# Designing a nanobody against a Bacillales adhesin

The target is an adhesin from Bacillales, or possibly one domain of it: MIITDQAKSYIEKMMKENGEINLRFTFEGIGCCGPNFGVTLSEQQEDDKVEIINGINVSVDKRVVDATENITLDFEGTEEDGGLVFQNNNSCC

The starting binder is a nanobody, numbered sequentially along its chain: QLQLVESGGGLVQAGGSMRLSCAASRNIILNTMGWHRQAPGKQRELVAKIGFKRTYYADSVKGRFTISRDNTKNTVYLQMNSLKVEDTAVYYCAARYNGQPWAYWGQGTQVTVSS

The two are predicted to dock like this:
């Protein structure tokens, strides 16, 4: 998993504004290519895969470790109208 | 999995006001949130969305509807003022990440505006 410097800057800003310190990849059910995932600012859970990526504390639900290992978390847009985007997030449907 | 549950719909007279709520099952800090509606015999349409700082409104509701969010309560609101009969629809709360399709949907809440 890669977190770009632009995504890092946005994530750190959102962490500061919301009093959070951890980026968590969540299990969002089963899709055509296996587990779907989401991302949020919340505490790590028991049995999460935990690492620091580009200085960001990251925890990953064990059910989405394989689905998230090759993605890039990037940022698109402007300060006012931008948000996080996933790159290399393949779909088989 | 993120679940969204709408509430606050019902019957209201034209010119009246109503507030819809959407409760999320987890925090939505990093999501773009939106309200869609589907009137009888019509396709579902985006009514309003809220991202980090910016809101969007369909032209048909500008100046009458206001989207807001309270991330500490994992809740999104739609304040609807000066309601018209043509606002009658099922209203759906939805969530996405920026640049992605709307992937998470509530069950919908009926809003009926009587003349």
């Amino acid at each position: 998993m890669i977190i770009t410097d632009q995504a890092k800057s946005y994530i750190e800003k959102m962490m500061k504004e919301n009093g959070e310190i951890n980026l968590r990849f969540t299990f969002e059910g089963i899709g055509c290519c296996g587990p779907n995932f989401g991302v949020t600012l919340s505490e790590q859970q028991e049995d999460d895969k935990v690492e620091i990526i580009n200085g960001i504390n990251v925890s990953v639900d064990k059910r989405v470790v394989d689905a998230t290992e090759n993605i890039t978390l990037d940022f698109e847009g402007t300060e006012e109208d931008g948000g996080l985007v996933f790159q290399n997030n393949n779909s088989c449907c | 999995q993120l679940q969204l549950v709408e509430s606050g719909g019902g019957l209201v007279q034209a010119g009246g006001s109503m507030r819809l709520s959407c409760a999320a099952s987890r925090n939505i800090i990093l999501n773009t949130m939106g309200w869609h509606r589907q009137a009888p015999g019509k396709q579902r349409e985006l009514v309003a969305k809220i991202g980090f700082k910016r809101t969007y409104y369909a032209d048909s509701v500008k100046g009458r509807f206001t989207i807001s969010r309270d991330n500490t309560k994992n809740t999104v609101y739609l304040q609807m003022n000066s309601l018209k009969v043509e606002d009658t629809a099922v209203y759906y709360c939805a969530a996405r990440y920026n640049g992605q399709p709307w992937a998470y949907w509530g069950q919908g809440t009926q809003v009926t505006v009587s003349s």

All structures and binding effects here are model predictions, and experiments might show something different.

1. What does tyrosine do in place of the binder's Leu30, in CDR1? Predicted affinity is far lower than for the starting design, which remains the running best. The leucine nestles against the target's Met14, Val39, Thr40, Leu41 and Leu84, a mostly hydrophobic patch. With tyrosine, the model cannot place the binder reliably, which suggests that a large ring with a polar tip does not fit there.

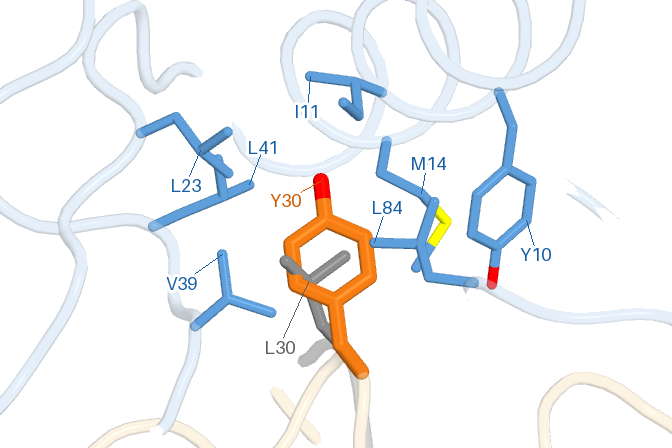
Tyrosine in place of Leu30, with the old side chain gray, the new one orange and target residues, including Met14, Val39, Leu41 and Leu84, blue. Here and below, any dashes link polar atoms that lie close in one sampled model; the discussion ignores those that don't recur across predictions.

2. How does the binder fare with proline in place of Phe52, in CDR2? Predicted affinity is about the same, and the mutation is not kept. Phenylalanine lies against Lys13, Met14 and Glu17 on a target helix, while proline keeps only Met14. The ring's broader contact therefore seems to add little.

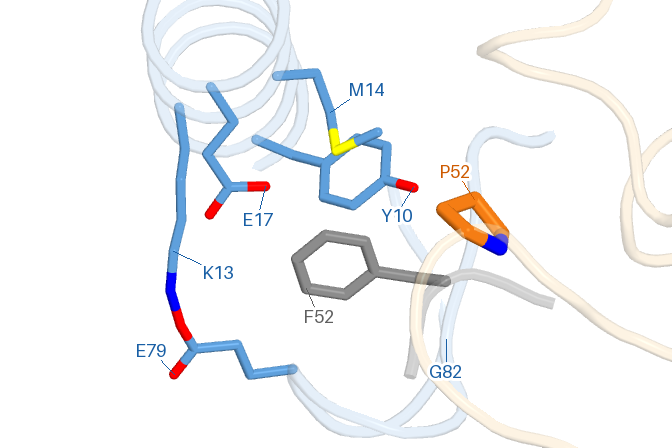
Proline in place of Phe52, near the target's Lys13, Met14 and Glu17.

3. What about proline in place of the binder's Tyr97, in CDR3? This variant is much less likely to bind, by the model, and is dropped. Tyrosine rests on the target's Gly38, Val39 and Phe86 and hydrogen bonds to the Val39 backbone. The proline variant has no dependable bound structure. Losing the ring and its hydrogen bond may be responsible, and proline could also distort the loop.

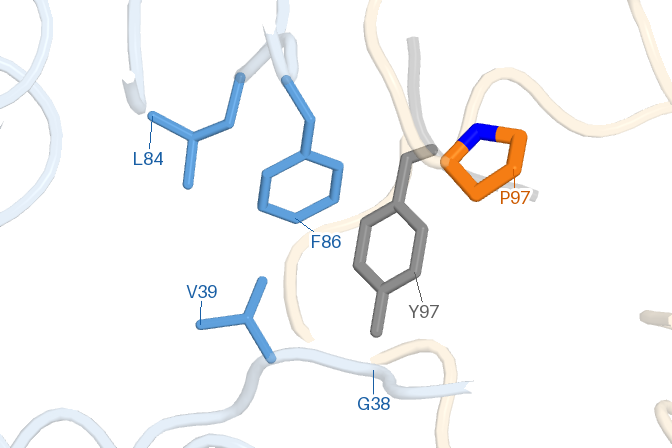
Proline in place of Tyr97, with the target's Gly38, Val39 and Phe86.

4. What happens with valine in place of the same Tyr97? The mutation is computed to be strongly unfavorable, so tyrosine stays. Again the binder's placement is uncertain. Valine is hydrophobic and constrains the backbone less than proline, so the missing tyrosine side chain looks like the shared problem.

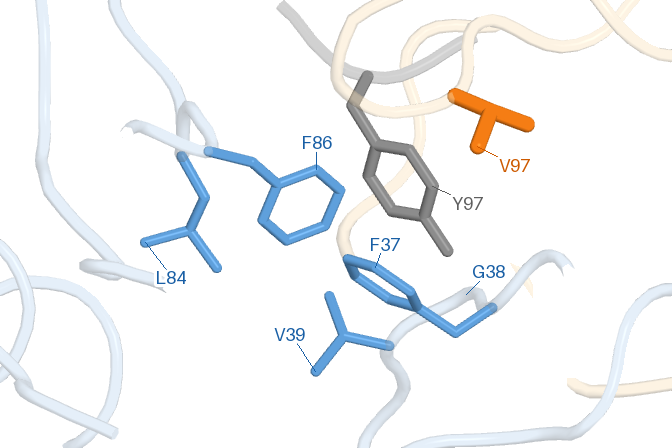
Valine in place of Tyr97, overlaid on the earlier design's pose beside the target's Gly38, Val39 and Phe86.

5. Does lysine in place of the binder's Arg26, in CDR1, make a difference? Predicted affinity is lower, and arginine is retained. Both residues form a salt bridge with the target's Glu28, and lysine adds a hydrogen bond to the backbone of neighboring Phe27. These contacts do not explain the decline.

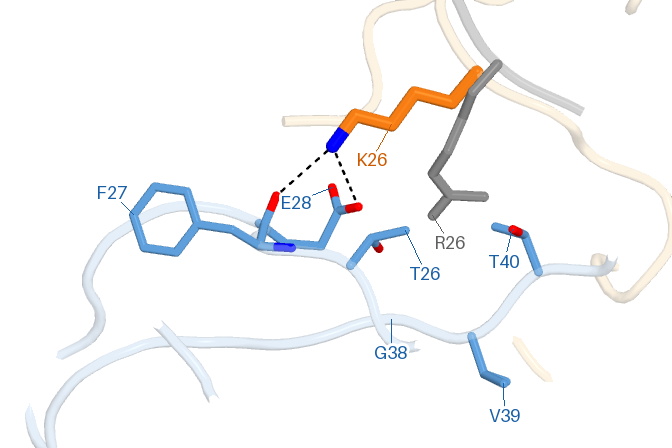
Lysine in place of Arg26, near the target's Phe27 and Glu28.

6. What comes of methionine in place of the binder's Asn98, in CDR3? The mutation is computed to be roughly neutral and is left behind. Asparagine touches the target's Gly83 and hydrogen bonds to its Glu76 backbone. Methionine gives up that bond and spreads across Gly82, Gly83 and Val85, while the binder's Gln100 gains contact with the target's Phe86. The added packing may simply offset the lost bond.

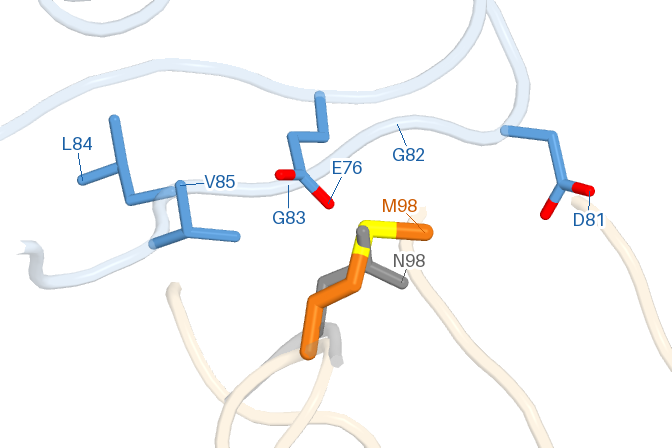
Methionine in place of Asn98, with the target's Glu76, Gly82, Gly83 and Val85.

7. How does alanine do in place of the binder's Tyr104, in CDR3? By the model, binding becomes much less likely, and the running best is unchanged. Tyrosine leans on the target's Glu28, whereas the alanine variant settles into no trustworthy arrangement. A methyl group probably cannot supply the surface that the ring offers.

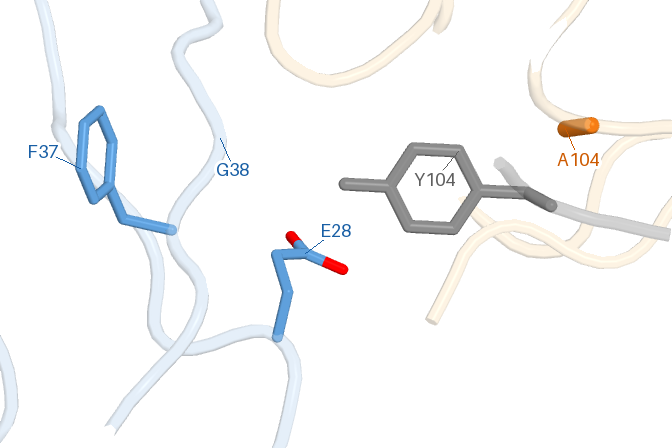
Alanine in place of Tyr104, near the target's Glu28, Phe37 and Gly38.

8. What is the effect of valine in place of the binder's Phe52? Predicted affinity hardly moves, so the mutation is not adopted. Valine keeps the target's Met14 and picks up Tyr10, but loses Lys13 and Glu17. As with proline, a smaller residue that still reaches Met14 appears to be sufficient.

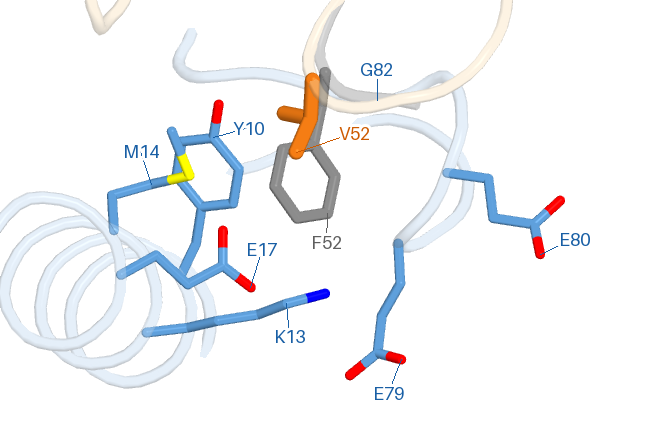
Valine in place of Phe52, with the target's Tyr10, Lys13, Met14 and Glu17.

9. What if the binder has threonine in place of Leu30? Predicted affinity is far lower, and leucine stays. Threonine still meets the target's Met14, Val39 and Thr40 and adds a hydrogen bond to the Val39 backbone, but it no longer reaches Leu41 or Leu84. The new bond apparently cannot make up for the lost hydrophobic contact.

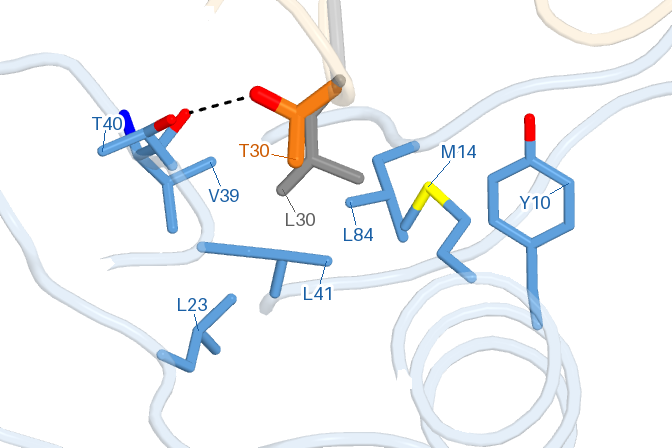
Threonine in place of Leu30, among the target's Met14, Val39, Thr40, Leu41 and Leu84.

10. How does histidine fare in place of the binder's Phe52? Predicted affinity is higher, and this design becomes the running best. Histidine loses the target's Lys13, holds on to Met14 and hydrogen bonds to Glu17, which phenylalanine only rests against. Since proline and valine also reach Met14 without any gain, giving the glutamate a polar partner is the likely advantage.

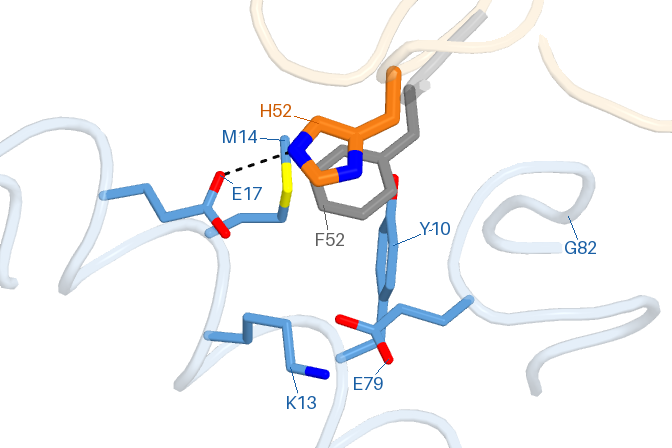
Histidine in place of Phe52, near the target's Lys13, Met14 and Glu17.

11. With His52 carried forward, what does lysine do in place of the binder's Tyr104? It is computed to be strongly unfavorable and is discarded. Lysine trades ring packing on the target's Glu28 for a salt bridge. Elsewhere, the binder's Arg26 and Lys53 gain contact with the target's Thr26 and Glu80, respectively. The binder's Tyr97 now hydrogen bonds to Glu28 and leaves the target's Val39 and Phe86, losing its backbone bond too. That rearrangement and the missing ring may outweigh the new charge pair.

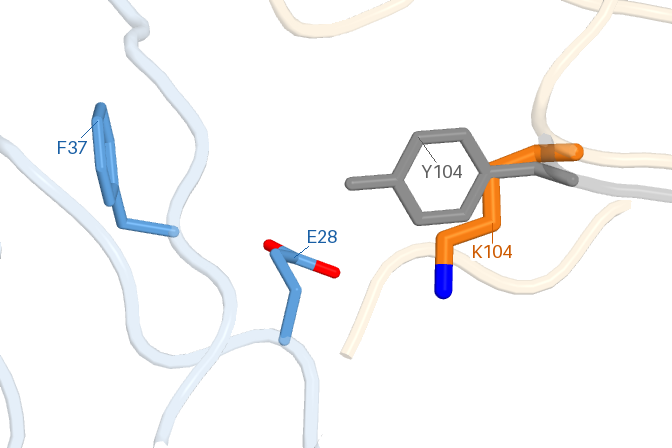
Lysine in place of Tyr104, beside the target's Glu28 and Phe37.

12. What follows from asparagine in place of the binder's Tyr97? The design is less likely to bind, by the model, so the running best stands. Asparagine only grazes the target's Phe37, Gly38 and Val39, without the Phe86 contact or the bond to the Val39 backbone. Its amide can form hydrogen bonds but seems too short to do tyrosine's job.

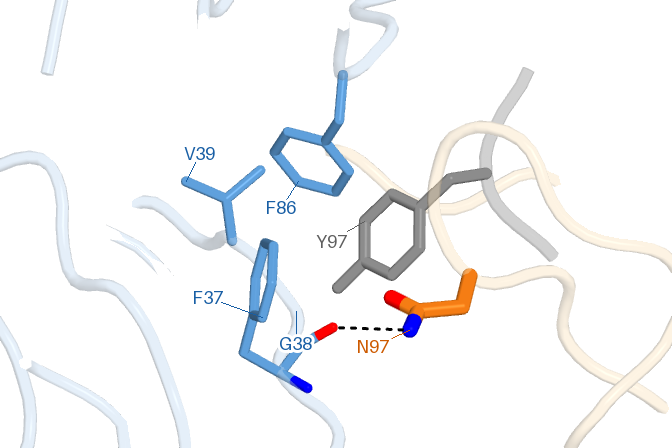
Asparagine in place of Tyr97, with the target's Phe37, Gly38, Val39 and Phe86.

13. Does isoleucine in place of the binder's Leu30 change anything? Predicted affinity is much lower, and the mutation is dropped. Isoleucine keeps the target's Thr40, Leu41 and Leu84 but loses Met14 and Val39. It matches leucine in size and branches closer to the backbone, so this patch appears to select for shape as well as hydrophobicity.

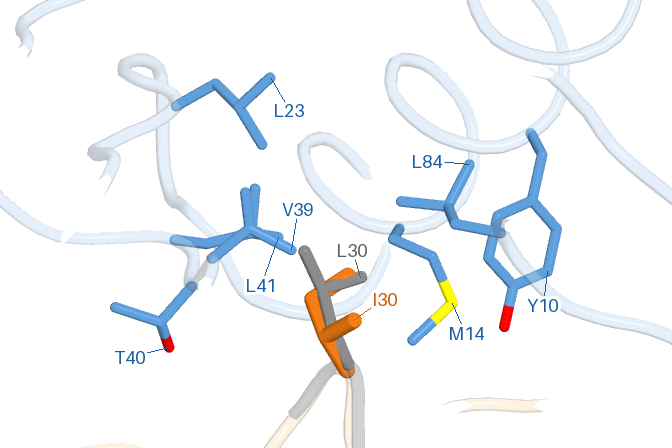
Isoleucine in place of Leu30, among the target's Met14, Val39, Thr40, Leu41 and Leu84.

14. What about tryptophan in place of the binder's Tyr104? The mutation is computed to be favorable and joins His52 in the running best. Tryptophan preserves the packing against the target's Glu28 and adds a hydrogen bond to it, while the binder's Gln1 gains contact with the target's Gly29. An indole offers both a broad face and an NH donor, a combination that alanine and lysine lack and that plausibly suits this glutamate.

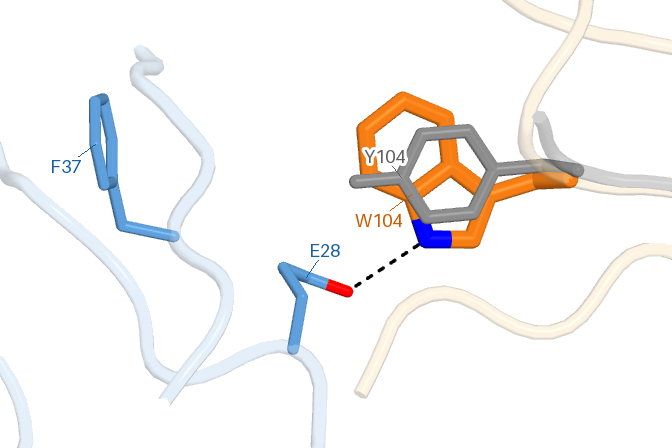
Tryptophan in place of Tyr104, beside the target's Glu28 and Phe37.

15. What happens with glycine in place of the binder's Arg54, in CDR2? Predicted affinity is essentially unchanged, and arginine stays. Its packing and salt bridge with the target's Asp81 disappear, but the binder's Gly54 and Lys53 both form backbone hydrogen bonds with the target's Glu80 backbone. The binder's Asn98 also reaches the target's Val85. These gains may balance the loss.

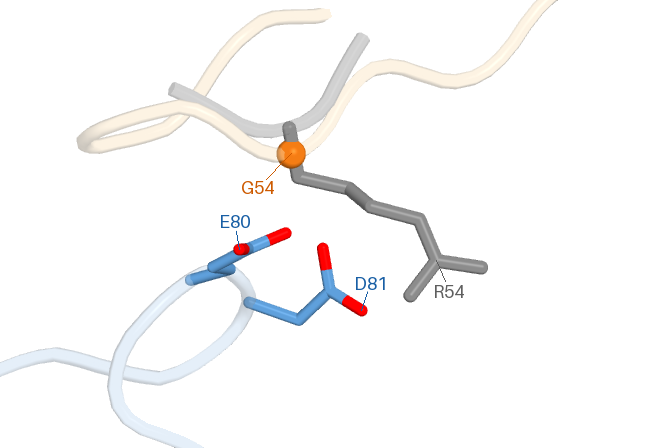
Glycine in place of Arg54, near the target's Glu80 and Asp81.

16. How does phenylalanine do in place of the binder's Ile29, in CDR1? By the model, this variant is less likely to bind, and it is set aside. Isoleucine touches the target's Asn18 and Leu41, and phenylalanine keeps both while adding Glu20. A bulky nonpolar ring may be a poor neighbor for this partly polar surface, despite covering more of it.

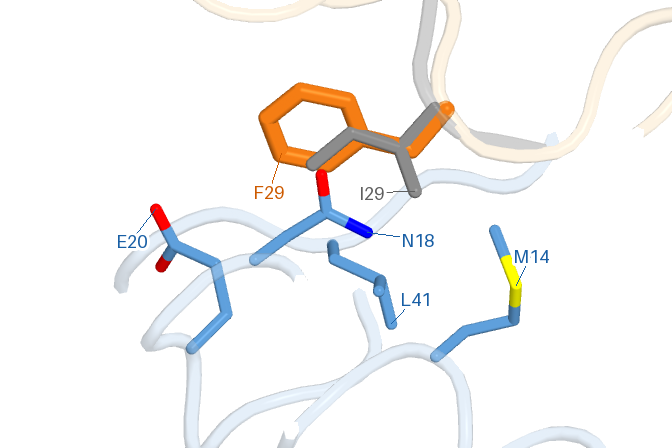
Phenylalanine in place of Ile29, with the target's Asn18, Glu20 and Leu41.

17. What does alanine do in place of the same Ile29? Predicted affinity is higher, making this the running best. Alanine only brushes the target's Met14, Asn18 and Leu41. Nearby, the binder's Asn27 exchanges its hydrogen bond to the Leu41 backbone for packing against that residue. Less bulk may let the loop settle more comfortably, though the contacts alone do not explain the gain.

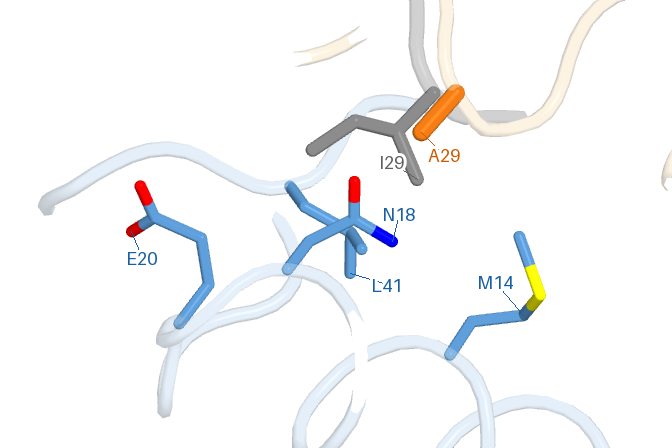
Alanine in place of Ile29, with the target's Met14, Asn18 and Leu41.

The best design overall has alanine in place of Ile29, histidine in place of Phe52 and tryptophan in place of Tyr104. Its predicted affinity is far higher than the starting design's, and its interface is modelled with confidence.

Its sequence is: QLQLVESGGGLVQAGGSMRLSCAASRNIALNTMGWHRQAPGKQRELVAKIGHKRTYYADSVKGRFTISRDNTKNTVYLQMNSLKVEDTAVYYCAARYNGQPWAWWGQGTQVTVSS

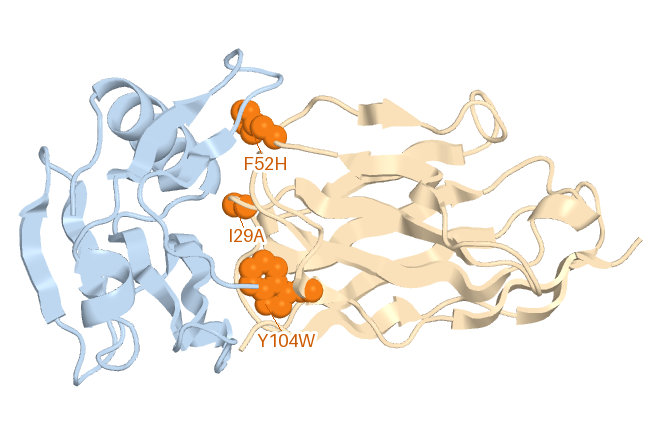
The whole final complex, with the target pale blue, the binder pale orange and the side chains of Ala29, His52 and Trp104 as orange spheres.

The predictions favor a binder anchored by Leu30, Tyr97 and an aromatic residue at 104. Leucine fits the hydrophobic patch around the target's Met14, Val39, Leu41 and Leu84, and tyrosine reaches both the target's Phe86 and its Val39 backbone. The target's Glu28 is best served by tryptophan at binder position 104 and arginine at 26. At binder position 52, smaller residues are tolerated, but histidine, which hydrogen bonds to the target's Glu17, is preferred. Position 29 does best with a small side chain, while 54 and 98 each tolerate the one alternative tried.

The predictions argue against changing the size or branching of the binder's Leu30, removing the rings at 97 or 104, putting lysine at 26, or adding bulk at 29. They favor new polar bonds that preserve the central packing, and disfavor those that come at its expense.